# Side-chain swaps in a nanobody against a Butyrivibrio Hpt domain-containing protein

The target, an Hpt domain-containing protein from Butyrivibrio: MTIDSLRAFGANVDEGLERCMGMEDFYIEMIELGISDERFEDLGTCLQEENLDGAFEAVHALKGVIGNLSLTPLYETINELTEHLRSRDKMDYKPLYDKLISQRKAIQDLG

The starting nanobody, numbered sequentially rather than by an antibody scheme: QVQLQESGGGLVQAGGSLKLSCTASGLRFFFFKAGWFRQIARKKREFVASINGSSGATNYLDSVKGRFIISRDDAKNTLYLQMNSLKPEDTAVYYCAATLDNDATESSSYWSYWGQGTQVTVSS

Predicted structure:
Amino acid sequence: MTIDSLRAFGANVDEGLERCMGMEDFYIEMIELGISDERFEDLGTCLQEENLDGAFEAVHALKGVIGNLSLTPLYETINELTEHLRSRDKMDYKPLYDKLISQRKAIQDLG
Amino acid sequence: QVQLQESGGGLVQAGGSLKLSCTASGLRFFFFKAGWFRQIARKKREFVASINGSSGATNYLDSVKGRFIISRDDAKNTLYLQMNSLKPEDTAVYYCAATLDNDATESSSYWSYWGQGTQVTVSS
Repeated sequence: MTIDSLRAFGANVDEGLERCMGMEDFYIEMIELGISDERFEDLGTCLQEENLDGAFEAVHALKGVIGNLSLTPLYETINELTEHLRSRDKMDYKPLYDKLISQRKAIQDLG
Repeated sequence: QVQLQESGGGLVQAGGSLKLSCTASGLRFFFFKAGWFRQIARKKREFVASINGSSGATNYLDSVKGRFIISRDDAKNTLYLQMNSLKPEDTAVYYCAATLDNDATESSSYWSYWGQGTQVTVSS
């Protein structure tokens, strides 16, 4: 995982590095920490069980984590999930969840 | 790996003061939401205070406002809780906590990293 590979993925690396005071290795370590968050799996479990309260709590926490890391593609997917779950919409969440997990895997494969 | 370590707890008489410290490895407090929780035996961890990583904005439990001051020293990567005008009901184990989620709520379940705690005992 490099700054160049994160930029090619679509991360706003200029914003992310600014938040990390220009410390590239620190920013990369924080991304690795954030994409390892267990709430990615908790979200999936809650959605499969139709536990929308738990799903909202999980995705809302991920929104804060991913937003702080400037991971724009994931943030957009998470934000869409968050707004549907805030309203407790009864819908098929699988397409959005699968997209999120695919985006996470793409970052994991950079490292 | 992230590690948090509290210090500064102890026994103090009501009306007294203590200053808690929390040192960290594997994270920098300027980037994380950081805070203090406390736990009285057999109860859930109670939010005490937080400081936002980027903005430096602080938030406090109503019952400690004006008595407790959260701060941090970014050069030393250390979080502090200055506790003044202590009361017997402040007796608890105090935990340092942190999360990448700068919007984390006062619920302990949204906080990712925890220290082992330091005992504060306020005698009447």

All structures and outcomes here are predicted, and none is measured.

(1) Carrying R28→S, the binder is predicted to bind far more weakly than the starting design. R28, in CDR1, lies against the target's F26, whereas the serine mutant cannot be placed on the target with confidence. Arginine's long side chain may cover the aromatic ring in a way that serine cannot.

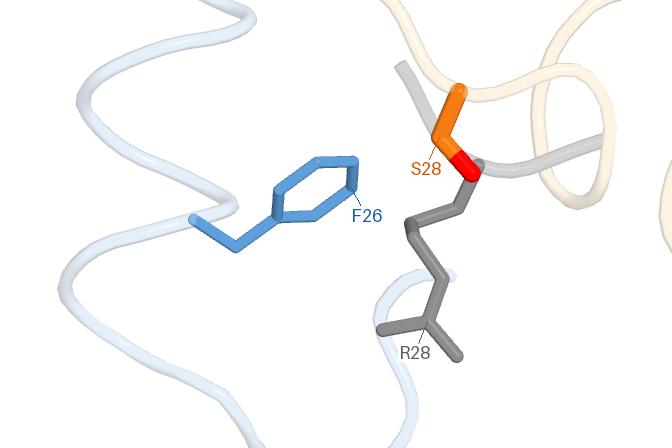
R28→S beside target F26, with the old side chain in gray, the new one in orange and target residues in blue. Dashes in these pictures mark polar contacts in a single prediction; a bond that most other predictions lack is treated as absent in the text.

(2) Introduce S54→R/S112→N and what you get is an improvement in predicted binding. In CDR2, S54 has no lasting contact, while arginine reaches the target's R19, although both are positively charged. In CDR3, S112 grazes target R39, and asparagine grazes D37 as well. Neither swap can be credited alone here, and both pass into the best design so far.

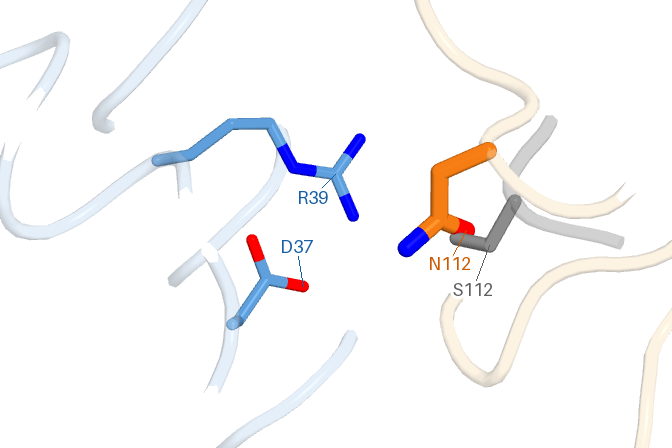
S112→N with target D37 and R39.

(3) With R54→Q, the modelled complex seems more tightly bound. Glutamine rests against the target's R19 as arginine does, but it is neutral, so the gain probably comes from relieving repulsion while preserving the contact. Q54 is carried forward.

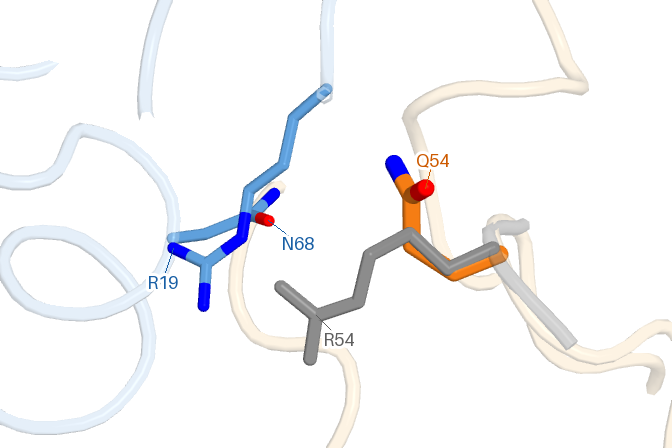
R54→Q with target R19 and N68.

(4) Carrying L100→R, the binder is predicted to be severely impaired relative to the best design so far. L100, in CDR3, sits against the target's L33 and V65, and its backbone hydrogen-bonds to N68. The mutant has no reliable binding mode, plausibly because this hydrophobic patch cannot accommodate a charge. Leucine stays.

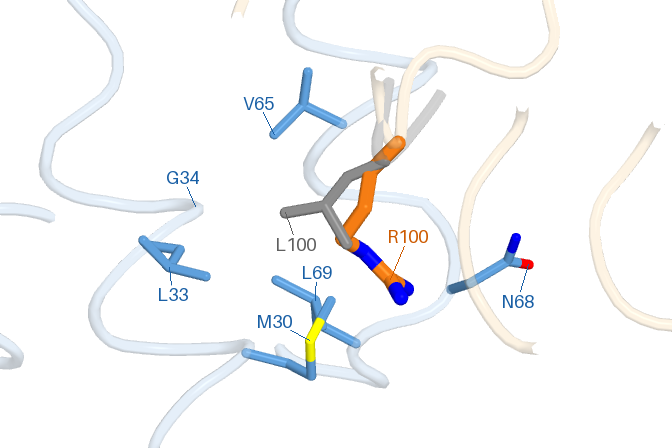
L100→R with target residues including L33, V65 and N68.

(5) Introduce F30→L and the result is a steep decline in predicted binding. F30, in CDR1, nestles among the target's M21, M23 and F26, and with leucine no trustworthy arrangement of the complex emerges. Hydrophobicity alone appears insufficient where a flat ring can meet methionines and another aromatic. The swap is dropped.

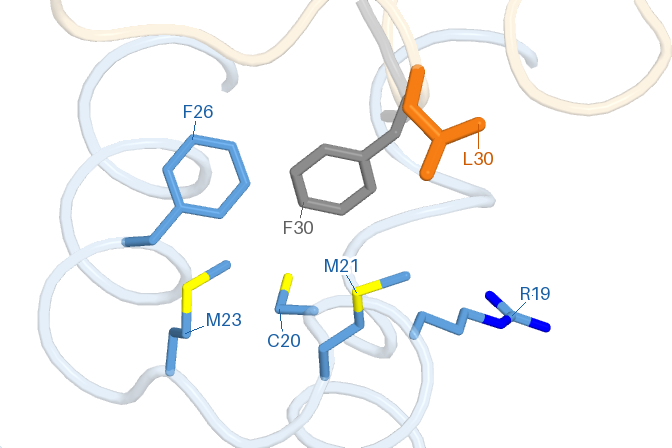
F30→L with target R19, C20, M21, M23 and F26.

(6) With N112→S, the modelled complex seems more loosely bound. In the best design so far, N112 hydrogen-bonds to the target's D37 and leans on R39, while the restored serine only hydrogen-bonds to R39. This reversion isolates a benefit of asparagine, perhaps because its longer amide side chain spans both residues. N112 is retained.

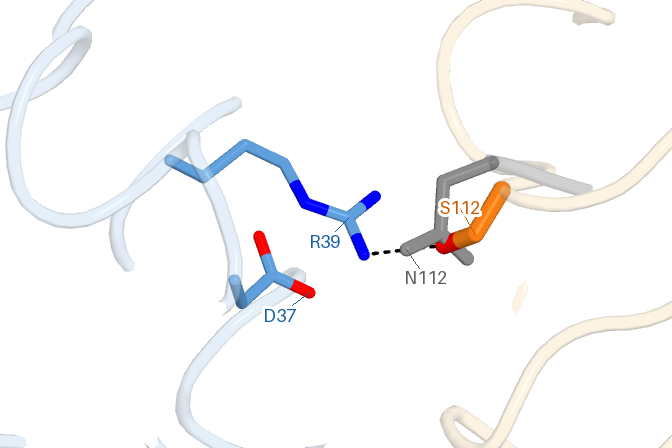
N112→S with target D37 and R39.

(7) Carrying G26→T, the binder is essentially unchanged in predicted binding. This CDR1 glycine brushes the target's M30 and L33, and threonine is just as lightly engaged with target F26, E29 and M30. The hydrogen bond from binder N112 to target D37 disappears, suggesting that this bond is either dispensable or compensated here. Glycine stays.

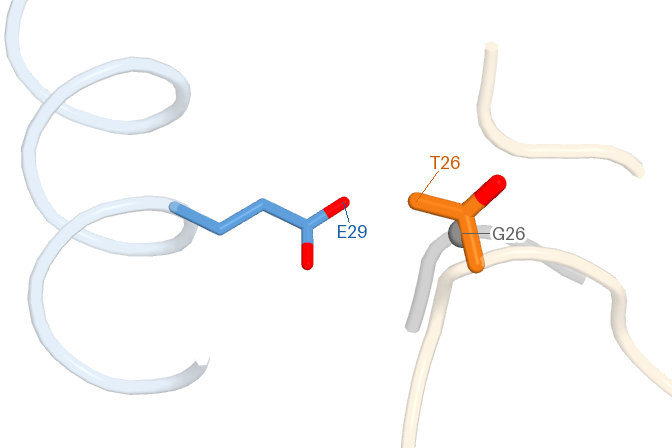
G26→T with target E29.

(8) Introduce S109→Y and you get better predicted binding. S109, in CDR3, only skims the target's R39 and E57. Tyrosine lies against both and against A58, hydrogen-bonds to D42, and makes a backbone hydrogen bond with R39. A large ring with a polar tip seems well suited to this charged surface, and Y109 joins the best design so far.

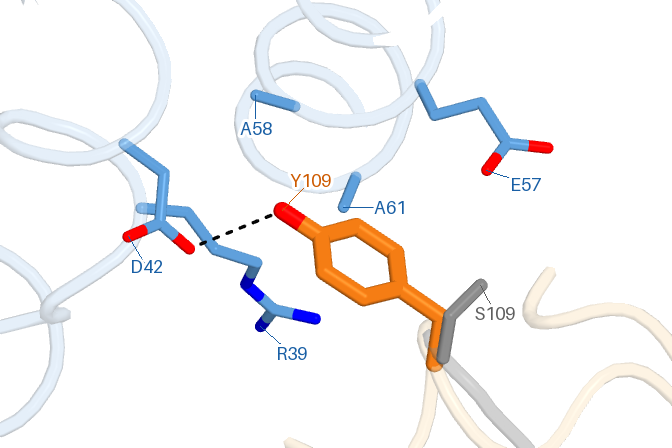
S109→Y with target R39, D42, E57, A58 and A61.

(9) With F31→L/D101→L, the modelled complex seems far more loosely bound. F31, in CDR1, contacts the target's R19, C20, F26, M30, N68 and L69, with a backbone hydrogen bond to N68, while D101, in CDR3, rests on target G64. The mutant's position on the target is uncertain. Losing so well embedded a ring is the likelier cause, but the swaps are not separated, and neither is kept.

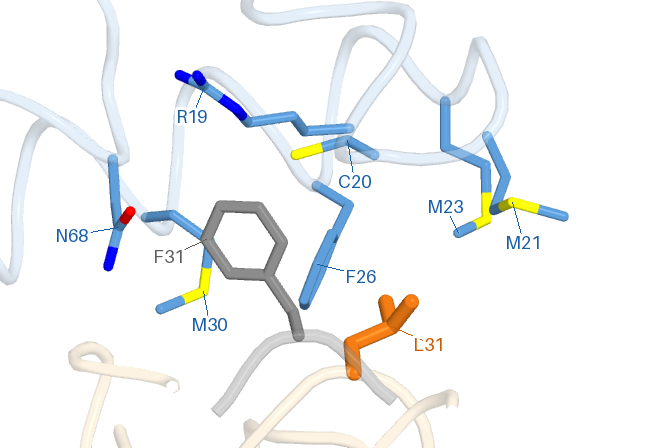
F31→L with target residues including R19, C20, F26, M30 and N68.

(10) Carrying N102→L, the binder is improved in predicted binding over the best design so far. N102, in CDR3, hardly reaches the target's N68, whereas leucine settles against it. A nonpolar side chain may cover this spot at a lower cost in shed water. Binder L100 loses contact with target L33, evidently a tolerable change, and L102 is carried forward.

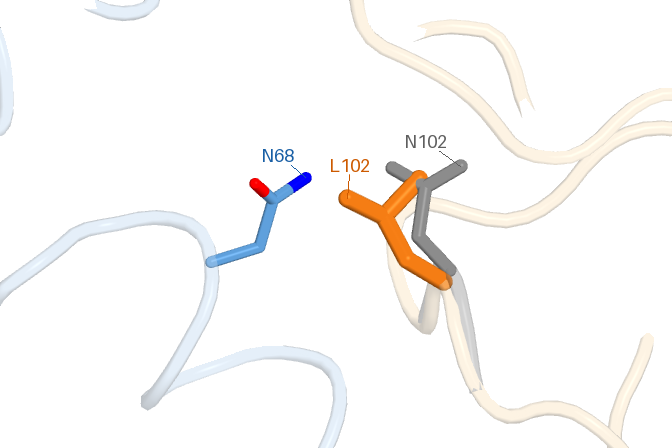
N102→L with target N68.

(11) Introduce K33→R and there is no appreciable shift in predicted binding. Neither side chain at this CDR1 position engages the target consistently, and the positive charge is conserved, which fits a neutral result. Lysine stays.

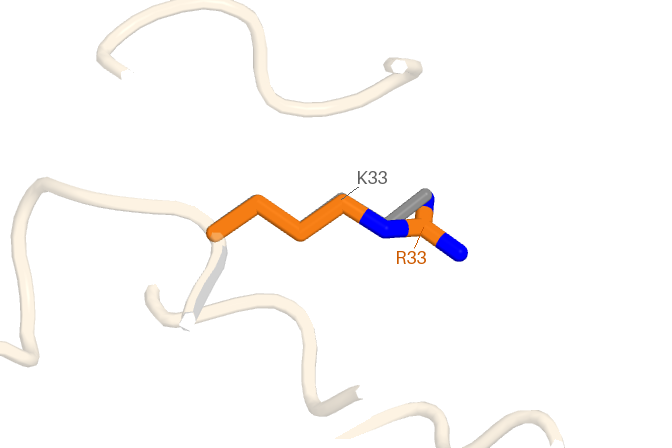
K33→R, with no target residue near enough to draw.

(12) With Y113→F, the modelled complex seems much more loosely bound. Both rings at this CDR3 position lie on the target's L33, so the local contacts do not explain why the hydroxyl matters. Elsewhere, binder F30 leaves target C20, M23 and F26, while binder L100 gains contact with target M30 and L33. This suggests a shift in how the nanobody sits, and the swap is discarded.

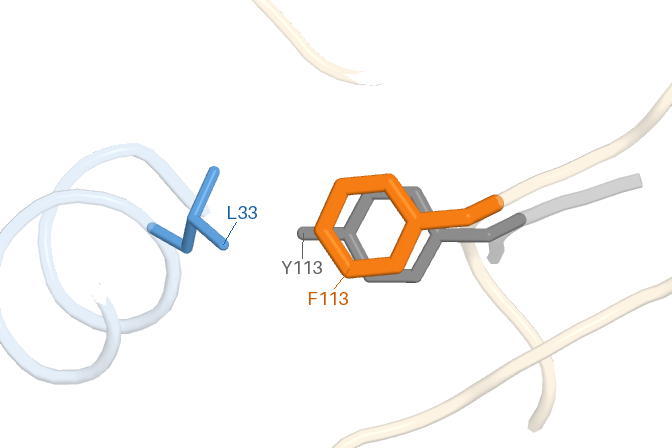
Y113→F with target L33.

(13) Carrying S108→E, the binder is greatly impaired in predicted binding. Neither serine nor glutamate at this CDR3 position holds a contact with the target. Binder F30 again parts from target C20, M23 and F26, while binder L100 meets target M30 and L33 and binder N112 gains a hydrogen bond to target R39. The effect is presumably indirect, perhaps through loop shape, and S108 stays.

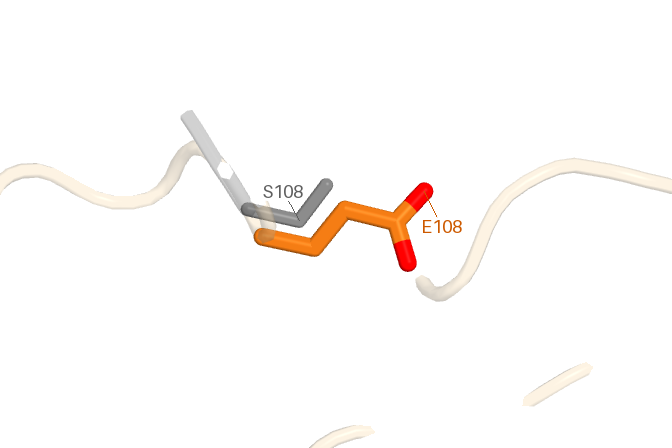
S108→E, with no target residue near enough to draw.

(14) Introduce T105→S and what follows is a sharp decline in predicted binding. This CDR3 position has no persistent target contact before or after. Binder F30 loses the same partners, despite new contacts from binder L100 to target M30 and L33 and from binder D101 to target V65. Threonine's branched side chain may help to hold the loop's conformation, and it is retained.

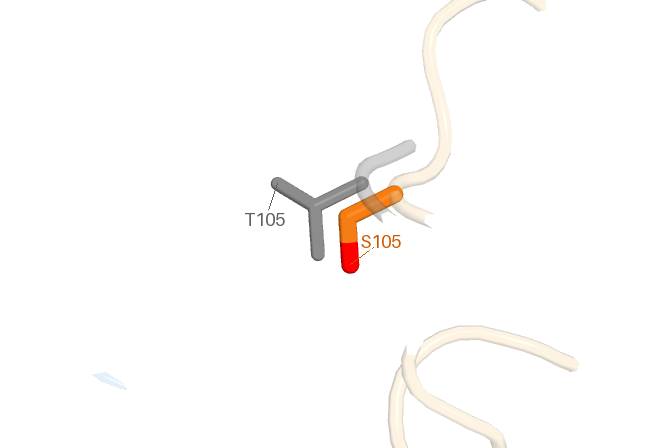
T105→S, with no target residue near enough to draw.

(15) With Y109→F/Y113→F, the modelled complex seems far less tightly bound. F109 keeps the backbone hydrogen bond to target R39 and still lies against R39 and E57, but loses the A58 contact and the hydrogen bond to D42. F113 remains on target L33. Binder F30 withdraws as before, and binder L100 gains target M30. Since Y113→F is very damaging alone, the value of the Y109 hydroxyl remains open. Neither swap is kept.

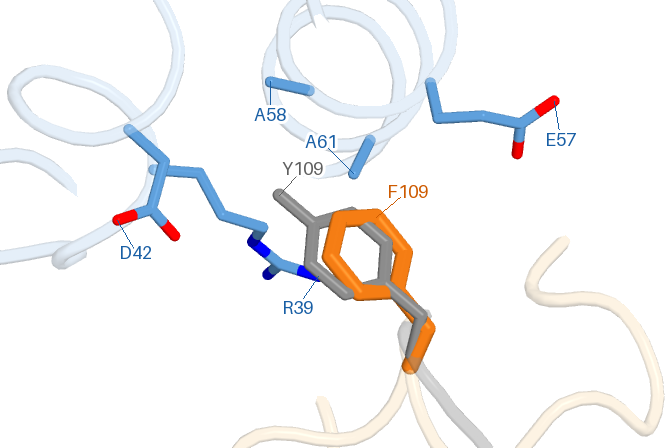
Y109→F with target R39, D42, E57, A58 and A61.

(16) Carrying N112→E, the binder is predicted to bind much more weakly than the best design so far. Glutamate stays against the target's R39 and forms a salt bridge with it, but replaces the hydrogen bond to D37 with a close approach of negative charges. That repulsion may outweigh the bridge. The recurring shift could also contribute, as binder F30 leaves target C20, M23 and F26 and binder L100 gains target M30 and L33. Asparagine stays.

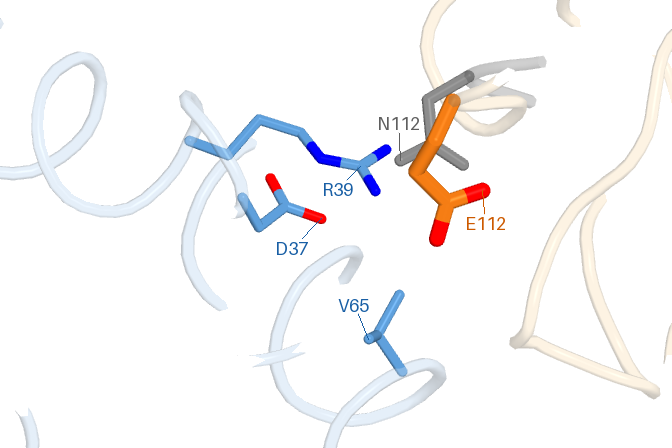
N112→E with target D37, R39 and V65.

(17) Introduce F30→D/Y109→V and you get a large decline in predicted binding. Where F30 fits among the target's C20, M21, M23 and F26, aspartate merely grazes M21. Valine gives up the hydrogen bonds of Y109 and only skims target R39 and E57, and the binder's neighbouring Y110 loses its hydrogen bonds to target E57 and H60. Both regions suffer together, so the cost cannot be apportioned. Both swaps are dropped.

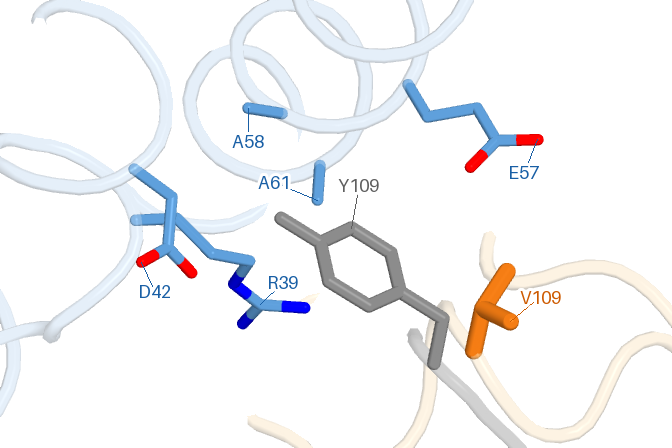
Y109→V with target R39, D42, E57, A58 and A61.

The best design overall is mutant 10, which differs from the start by S54→Q/N102→L/S109→Y/S112→N. It is predicted to bind far better than the starting nanobody, and its interface is modelled with confidence.

Its sequence: QVQLQESGGGLVQAGGSLKLSCTASGLRFFFFKAGWFRQIARKKREFVASINGQSGATNYLDSVKGRFIISRDDAKNTLYLQMNSLKPEDTAVYYCAATLDLDATESSYYWNYWGQGTQVTVSS

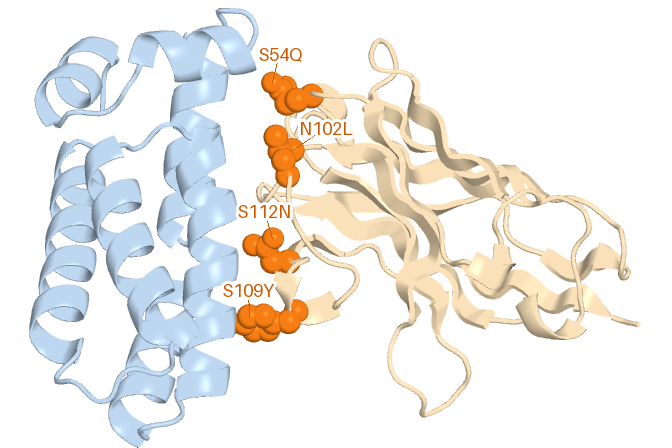
The whole final complex, with the target in pale blue, the binder in pale orange and side chains that differ from the start as orange spheres.

The predictions favor a binder that covers the target's hydrophobic surface with large, mostly aromatic side chains. In CDR1, F30, F31 and F32 together span target C20, M21, M23, F26, M30, L33 and L69, and the binder's long R28 adds cover on target F26. In CDR3, leucines at 100 and 102 suit the region around target V65 and N68, and tyrosine is preferred to phenylalanine at 113, over target L33.

At the target's charged surfaces, the predictions favor neutral side chains that can hydrogen-bond. Binder Y109 reaches target D42, binder Y110 reaches target E57 and H60, and binder N112 reaches target D37, and each also engages target R39. Glutamine is preferred to arginine at binder position 54, although it is not among the final design's steady contacts.

The changes to avoid are shrinking the binder's R28 or F30, putting a charge in place of its L100, and placing like charges beside target R19 or D37. The binder's T105 and S108 are also best preserved, since even swaps away from direct contact can dislodge F30 and greatly weaken predicted binding.